Interviewer: An isoleucine on a strand of our target, peptidyl-tRNA hydrolase, meets both the backbone and two aromatic rings of a 79-residue minibinder.

The target sequence is: MDYKQVILVREDLKLTRGKMSAQASHASVGAVLKSHKDDIKKWQDCGMKKVVLKVKDLAELYSYKQKAEDAGLVCMLIIDAGHTHLEPNTVTCLGIGPDKVEKIDKVTGGLPLVN

The starting binder is: GMPTVAIFLNVDKDDNLDFTFALDANFENDKEIDMAQQIIRDHYARAIKKAREEGASEKVIENLKAAEKASLEFVEAYR

Predicted structure:
Amino acid sequence: MDYKQVILVREDLKLTRGKMSAQASHASVGAVLKSHKDDIKKWQDCGMKKVVLKVKDLAELYSYKQKAEDAGLVCMLIIDAGHTHLEPNTVTCLGIGPDKVEKIDKVTGGLPLVN
Amino acid sequence: GMPTVAIFLNVDKDDNLDFTFALDANFENDKEIDMAQQIIRDHYARAIKKAREEGASEKVIENLKAAEKASLEFVEAYR
């Protein structure tokens, strides 16, 4: 059984590579902190695969959050609360899983990779 | 259930702060919102106390307080 984690990032924010990397890292850790130990263990056994996908804007990010929750997936929003170059409380990304690849792909399999 | 809140703090070499938090935001009632906000308050109280003990600048303290306020307001919007 193959497991992965997906991280959705907002394309409209035009985050620098460094900021995007930091925010995606927060999403990965945040989702793990919510996850059941059994799912984490299975994901670890599969090499902790992560896929970073893009969504157009905040509305699309929330739409995918709802779909993921409806599918029973762990979701964690990442919010920038104290940075001056983004407005306070900018939602930057969403961590999903880790969970079974098949289950995650039903929700996010149509989204493009971050280039 | 218990809300999951994780707070990530980073202070760069010029005392600029990058405060991020993770939230499942799946609140079932106002009590869960209250609990999430208390977790945030407790975290920032400890962070501010530690920063003052370590001699942090007033800029760092002000940024910690601003991040706390922003985080509490974000969660409050779910009420």
């Amino acid at each position: 059984m193959d497991y992965k984690q997906v991280i959705l990032v907002r394309e409209d924010l035009k985050l620098t590579r460094g900021k995007m990397s930091a925010q995606a890292s927060h999403a990965s850790v945040g989702a793990v902190l919510k996850s059941h130990k059994d799912d984490i263990k299975k994901w670890q056994d599969c090499g902790m695969k992560k896929v970073v996908l893009k969504v157009k804007d905040l509305a699309e990010l929330y739409s995918y959050k709802q779909k993921a929750e409806d599918a029973g997936l762990v979701c964690m929003l990442i919010i920038d609360a104290g940075h001056t170059h983004l407005e306070p409380n900018t939602v930057t990304c969403l961590g999903i899983g880790p969970d079974k690849v098949e289950k995650i792909d039903k929700v996010t399999g149509g989204l493009p990779l971050v280039n | 259930g218990m809300p999951t809140v994780a707070i990530f703090l980073n202070v760069d070499k010029d005392d600029n702060l990058d405060f991020t938090f993770a939230l499942d935001a799946n609140f079932e009632n106002d009590k869960e919102i209250d609990m999430a906000q208390q977790i945030i308050r407790d975290h920032y109280a400890r962070a501010i106390k530690k920063a003052r003990e370590e001699g942090a600048s007033e800029k760092v303290i002000e940024n910690l307080k601003a991040a706390e306020k922003a985080s509490l307001e974000f969660v409050e919007a779910y009420r």

How are the mutants judged?

Designer: Each is compared with the current lead. Structures and binding effects alike are computed, not measured.

Interviewer: Binder substitution Phe8Asp: keep or toss?

Designer: Toss; predicted binding worsens sharply. Phe8, on the binder's first strand, rests against target His26 and Val29. The mutant has no reliable pose, probably because a small charged group cannot replace that nonpolar cover.

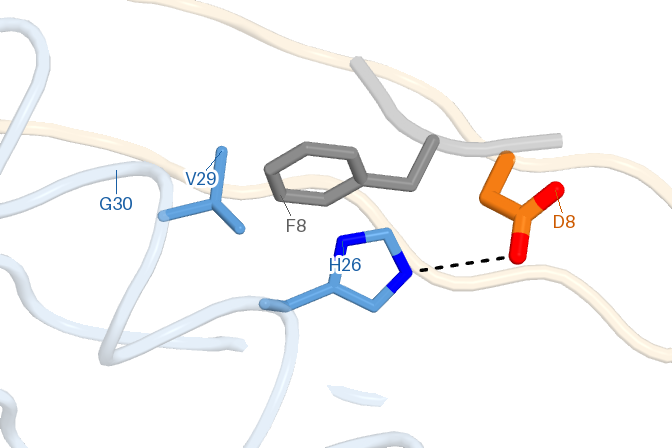
Phe8Asp beside target His26, Val29 and Gly30, with the old side chain gray, the new one orange and target residues blue. Here and below, any dashes link polar atoms that lie close in one sampled model; the description keeps to bonds found in a majority of the models.

Interviewer: True or false: Thr4Tyr changes binding very little.

Designer: False; modelled binding deteriorates. Thr4 sits in a loop against target Lys34 and Met76. Tyrosine may be too bulky there, though its placement is uncertain.

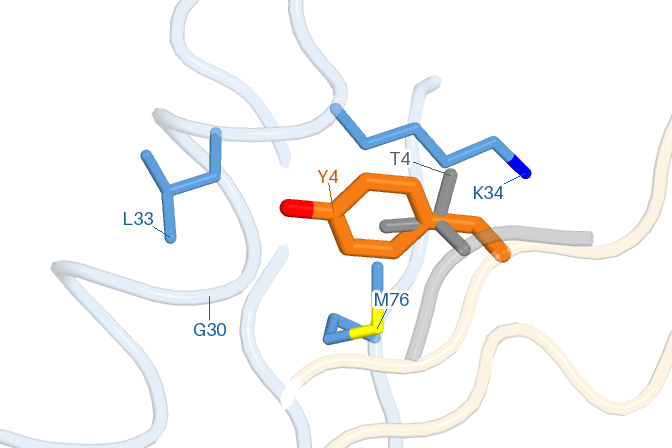
Thr4Tyr with target Gly30, Leu33, Lys34 and Met76.

Interviewer: How does Leu23Ile alter the interaction?

Designer: The predicted interaction is essentially unaltered, so Leu23 stays. Either residue pairs the binder's second strand with target Leu77 through a backbone hydrogen bond, which similar side chains can plausibly both support.

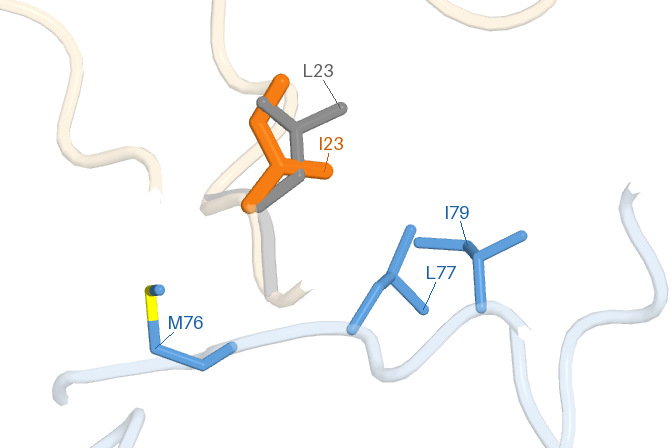
Leu23Ile with target Met76, Leu77 and Ile79.

Interviewer: Give me a call on Phe21Met with Ala25Thr: keep, cut or indifferent?

Designer: Keep; computed binding improves greatly, making this the current lead. Met21 retains the backbone bond and packing with target Ile79 but gives up target Ala81. In the loop, Ala25 only grazes target Lys65, whereas Thr25 lies against it and hydrogen-bonds to it. Binder Phe8 also gains target Gly30 and Leu33. Neither substitution can be credited alone.

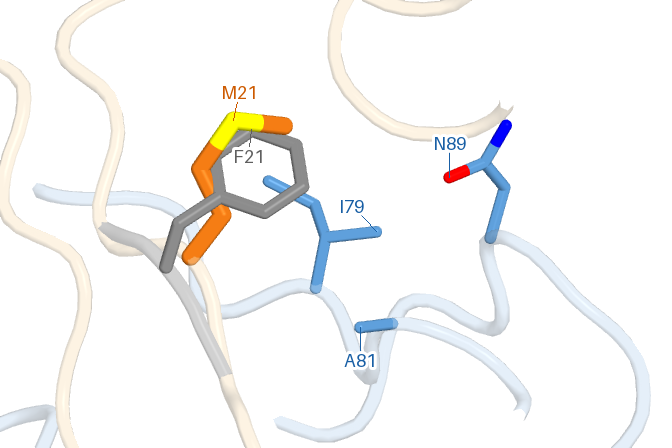
Phe21Met with target Ile79, Ala81 and Asn89.

Interviewer: Keep or toss Phe74Val?

Designer: Toss; expected binding is far weaker, with no dependable pose. From the second helix, Phe74 covers target Leu77, Ile79, Asn89 and Val91. Valine is presumably too short to span that largely hydrophobic patch.

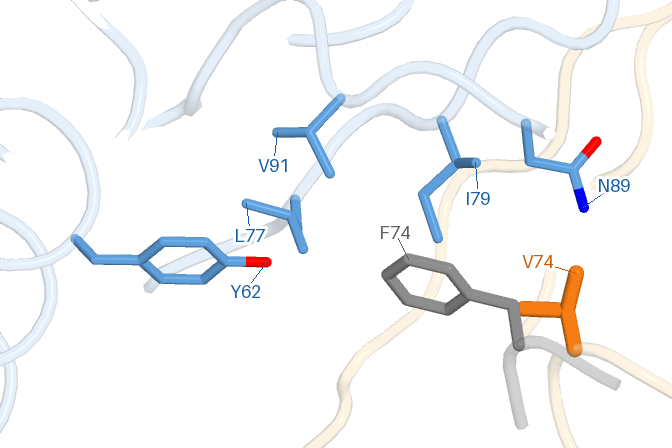
Phe74Val with target Tyr62, Leu77, Ile79, Asn89 and Val91.

Interviewer: True or false: Asn10His makes little difference.

Designer: False; predicted binding improves, and His10 joins the current lead. This first-strand position still touches target Ala22 but loses its hydrogen bond to target His26, while binder Met2 picks up target Leu33. Those contacts don't clearly explain the gain.

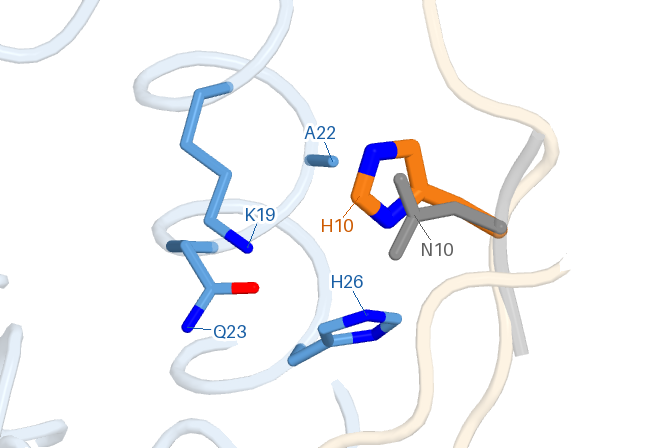
Asn10His with target Lys19, Ala22, Gln23 and His26.

Interviewer: What do Met21Leu and Ala22Ile together do to the interaction?

Designer: It is greatly diminished in the prediction. Binder Met21 and Ala22, on the second strand, lie against target Ile79 and Met76 respectively. The mutant cannot be placed reliably; branched side chains may crowd the paired strands.

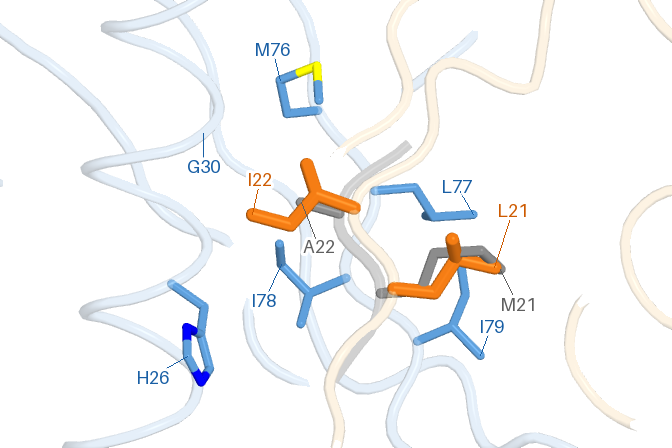
Met21Leu and Ala22Ile with target His26, Gly30 and Met76 through Ile79.

Interviewer: Your call on Met21Trp with Ala22Glu?

Designer: Cut; modelled binding falls steeply, leaving no trustworthy pose. A large ring and a charge probably fit poorly against target Ile79 and Met76, but their effects cannot be separated.

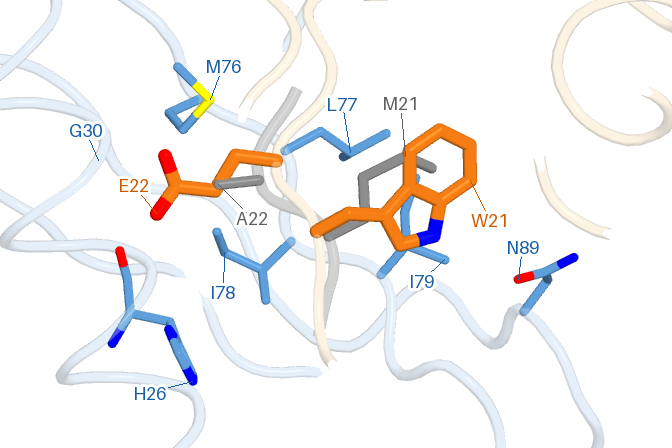
Met21Trp and Ala22Glu with target His26, Met76 through Ile79, and Asn89.

Interviewer: His10Asp: keep or toss?

Designer: Toss; predicted binding worsens. Aspartate trades contact with target Ala22 for a salt bridge to target Lys19 and hydrogen bonds to target Gln23 and His26. However, it also approaches the target's negative Asp80. Repulsion and the cost of shedding water may outweigh the new bonds.

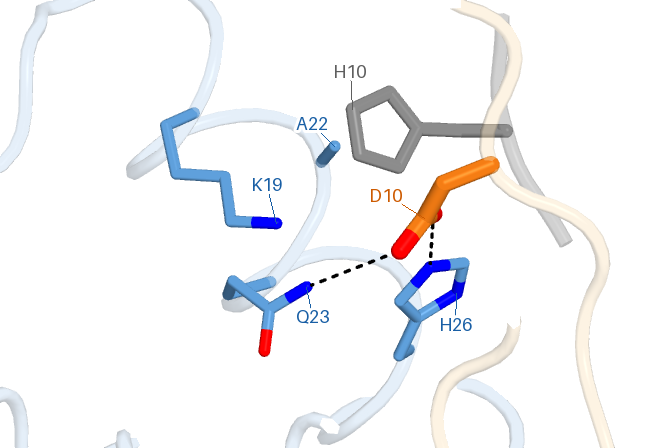
His10Asp with target Lys19, Ala22, Gln23 and His26.

Interviewer: True or false: Met21Ile hardly changes binding.

Designer: False; computed binding deteriorates badly. Both residues make the backbone bond and side-chain contact with target Ile79, so the contacts don't explain it. Perhaps flexible methionine fits where a branch near the backbone cannot.

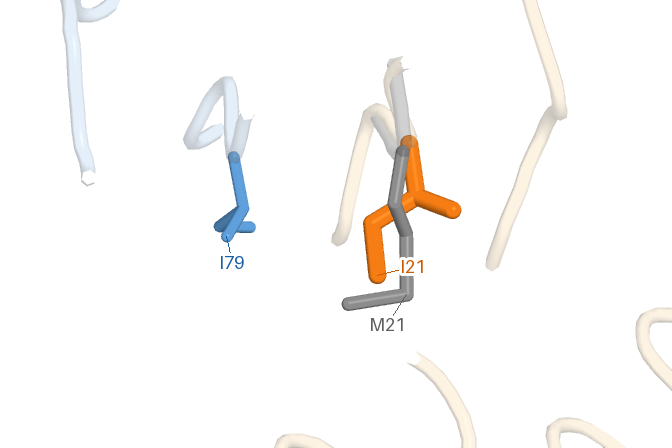
Met21Ile with target Ile79.

Interviewer: State how Tyr44Trp alters the interaction.

Designer: The modelled interaction is much diminished. Tyr44, in the first helix, just brushes target Ala81, and tryptophan makes no consistent target contact. Elsewhere, binder Phe8 loses target Gly30 and binder His10 loses target Ala22 while other contacts form, suggesting that the larger ring shifts the binder's own packing.

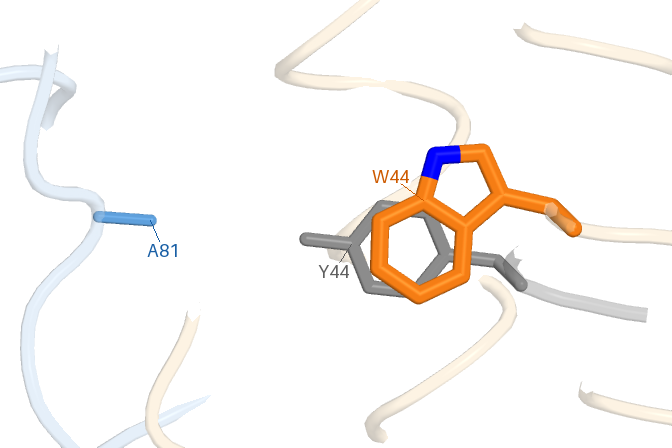
Tyr44Trp with target Ala81.

Interviewer: Keep, cut or indifferent on Leu17His?

Designer: Indifferent; predicted binding is flat, and Leu17 stays. Its backbone, on the second strand, hydrogen-bonds to target His83, whereas histidine holds no lasting contact. That bond appears dispensable.

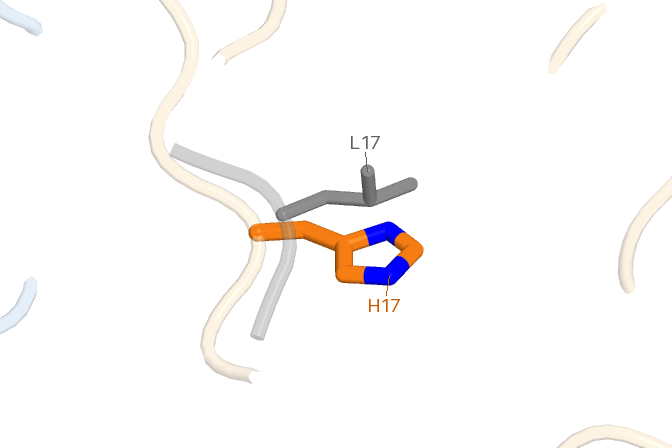
Leu17His, with no target residue near enough to draw.

Interviewer: Keep or toss Leu23Tyr?

Designer: Toss; expected binding drops heavily, and the pose becomes uncertain. In the current lead, Leu23 touches target Ile79 besides pairing with target Leu77. Since isoleucine is tolerated, the space seems to suit a medium aliphatic group better than a long, polar-tipped ring.

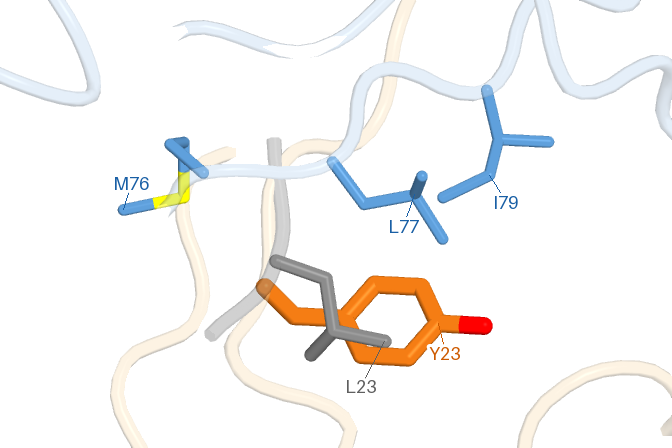
Leu23Tyr with target Met76, Leu77 and Ile79.

Interviewer: True or false: Ala22Ser has little effect.

Designer: False; predicted binding is far worse, without a reliable pose. The binder's Ala22 methyl rests on target Met76. Serine adds only a hydroxyl, so the likely penalty is burying a polar group.

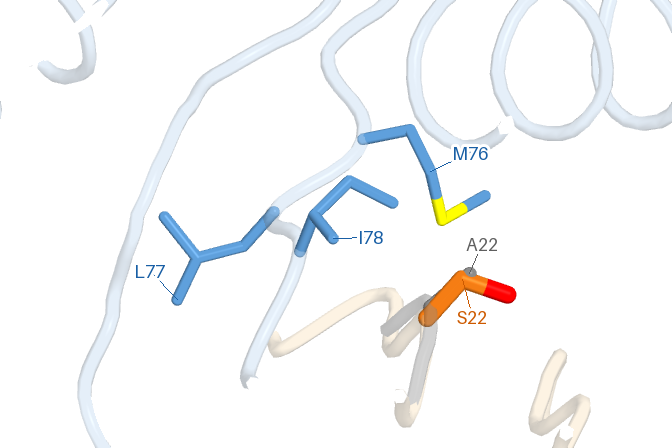
Ala22Ser with target Met76, Leu77 and Ile78.

Interviewer: How do Thr20Gln and Ala22Val affect the interaction?

Designer: The computed interaction is severely diminished, and no clear pose emerges. Binder Thr20, on the second strand, hydrogen-bonds to target Gln23 and leans on target His26. Glutamine may overreach, or valine may crowd target Met76. Every mutant replacing binder Ala22 fares badly, although only serine is tested alone.

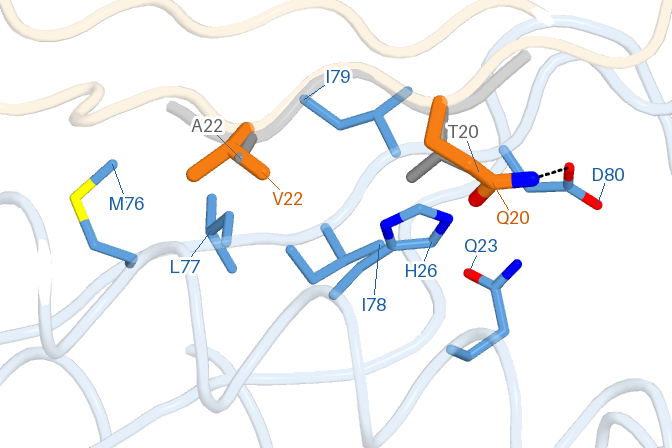
Thr20Gln and Ala22Val with target Gln23, His26 and Met76 through Asp80.

Interviewer: Give me a call on Phe8Thr.

Designer: Cut; modelled binding worsens greatly. Phe8 now covers target His26 and Gly30, and threonine yields no convincing pose. With aspartate also faring poorly, the missing ring is a likelier cause than charge alone.

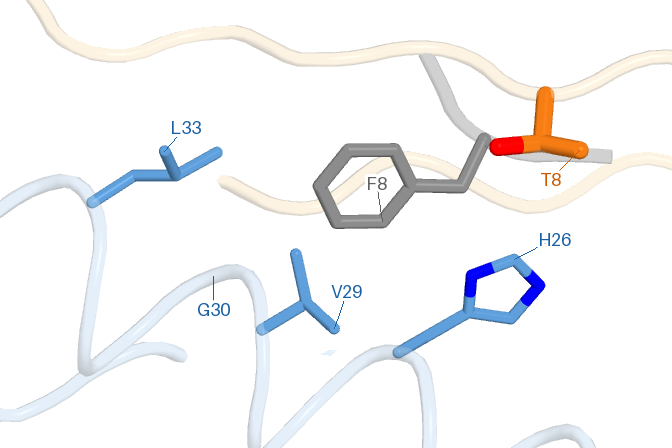
Phe8Thr with target His26, Val29, Gly30 and Leu33.

Interviewer: Phe19Ala: keep or toss?

Designer: Keep; predicted binding improves, and this becomes the current lead. Alanine gives up the ring's contact with target His83 but preserves the second strand's backbone bond to target Ala81. Binder Thr4 gains target Leu33, Lys34 and Met76, while binder Met2, Phe8 and His10 lose some packing. Removing bulk may let the binder settle differently.

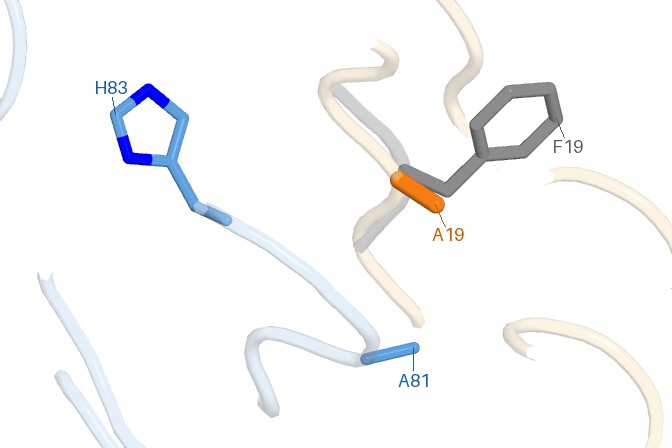
Phe19Ala with target Ala81 and His83.

Interviewer: True or false: Asp15Gly with Ala70Asn changes binding very little.

Designer: True, by the prediction, so neither is carried forward. Strand position 15 has no steady target partner either way. In the second helix, Asn70 keeps the backbone bond to target Asn89 and adds a hydrogen bond to the backbone of target Ala81. Binder Asp18 loses its salt bridge to target Lys19, possibly offsetting that.

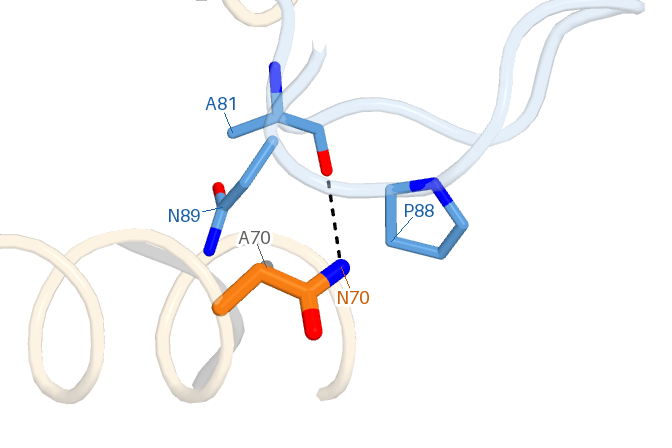
Ala70Asn with target Ala81, Pro88 and Asn89.

Interviewer: Which design comes out best?

Designer: The one carrying Asn10His, Phe19Ala, Phe21Met and Ala25Thr. It has a confidently modelled interface and is predicted to bind far better than the start.

Its sequence is: GMPTVAIFLHVDKDDNLDATMALDTNFENDKEIDMAQQIIRDHYARAIKKAREEGASEKVIENLKAAEKASLEFVEAYR

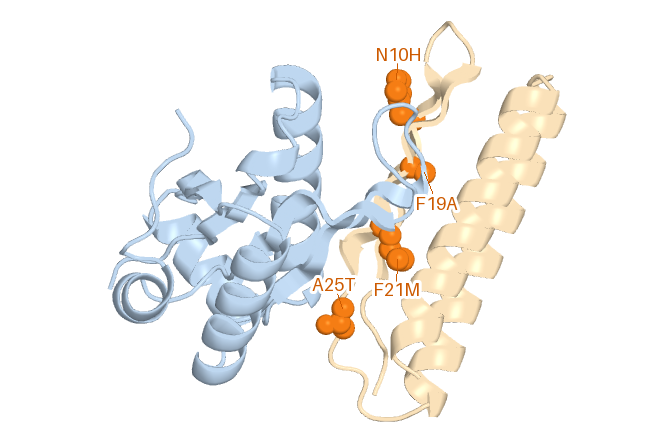
The final complex, with the target pale blue, the binder pale orange and side chains that differ from the start as orange spheres.

Interviewer: What does this target want from a binder?

Designer: The predictions favor a strand whose backbone pairs with target Leu77, Ile79 and Ala81. Along it, they prefer alanine at binder positions 19 and 22, methionine at 21 and a medium aliphatic residue at 23, with Thr20 reaching target Gln23. Two binder rings appear to anchor the arrangement: Phe8 on the target helix at His26 and Val29, and Phe74 over the patch around target Ile79. At the edges, the favored binder has histidine at 10, compact Thr4 against target Met76, Asp24 paired with target Lys34, and Thr25 bonded to target Lys65.

They disfavor shrinking either ring, adding polarity or probably bulk at binder position 22, isoleucine at 21, tyrosine at 4 or 23, tryptophan at 44, and aspartate at 10, near target Asp80. Close fit seems to count for more here than extra hydrogen bonds.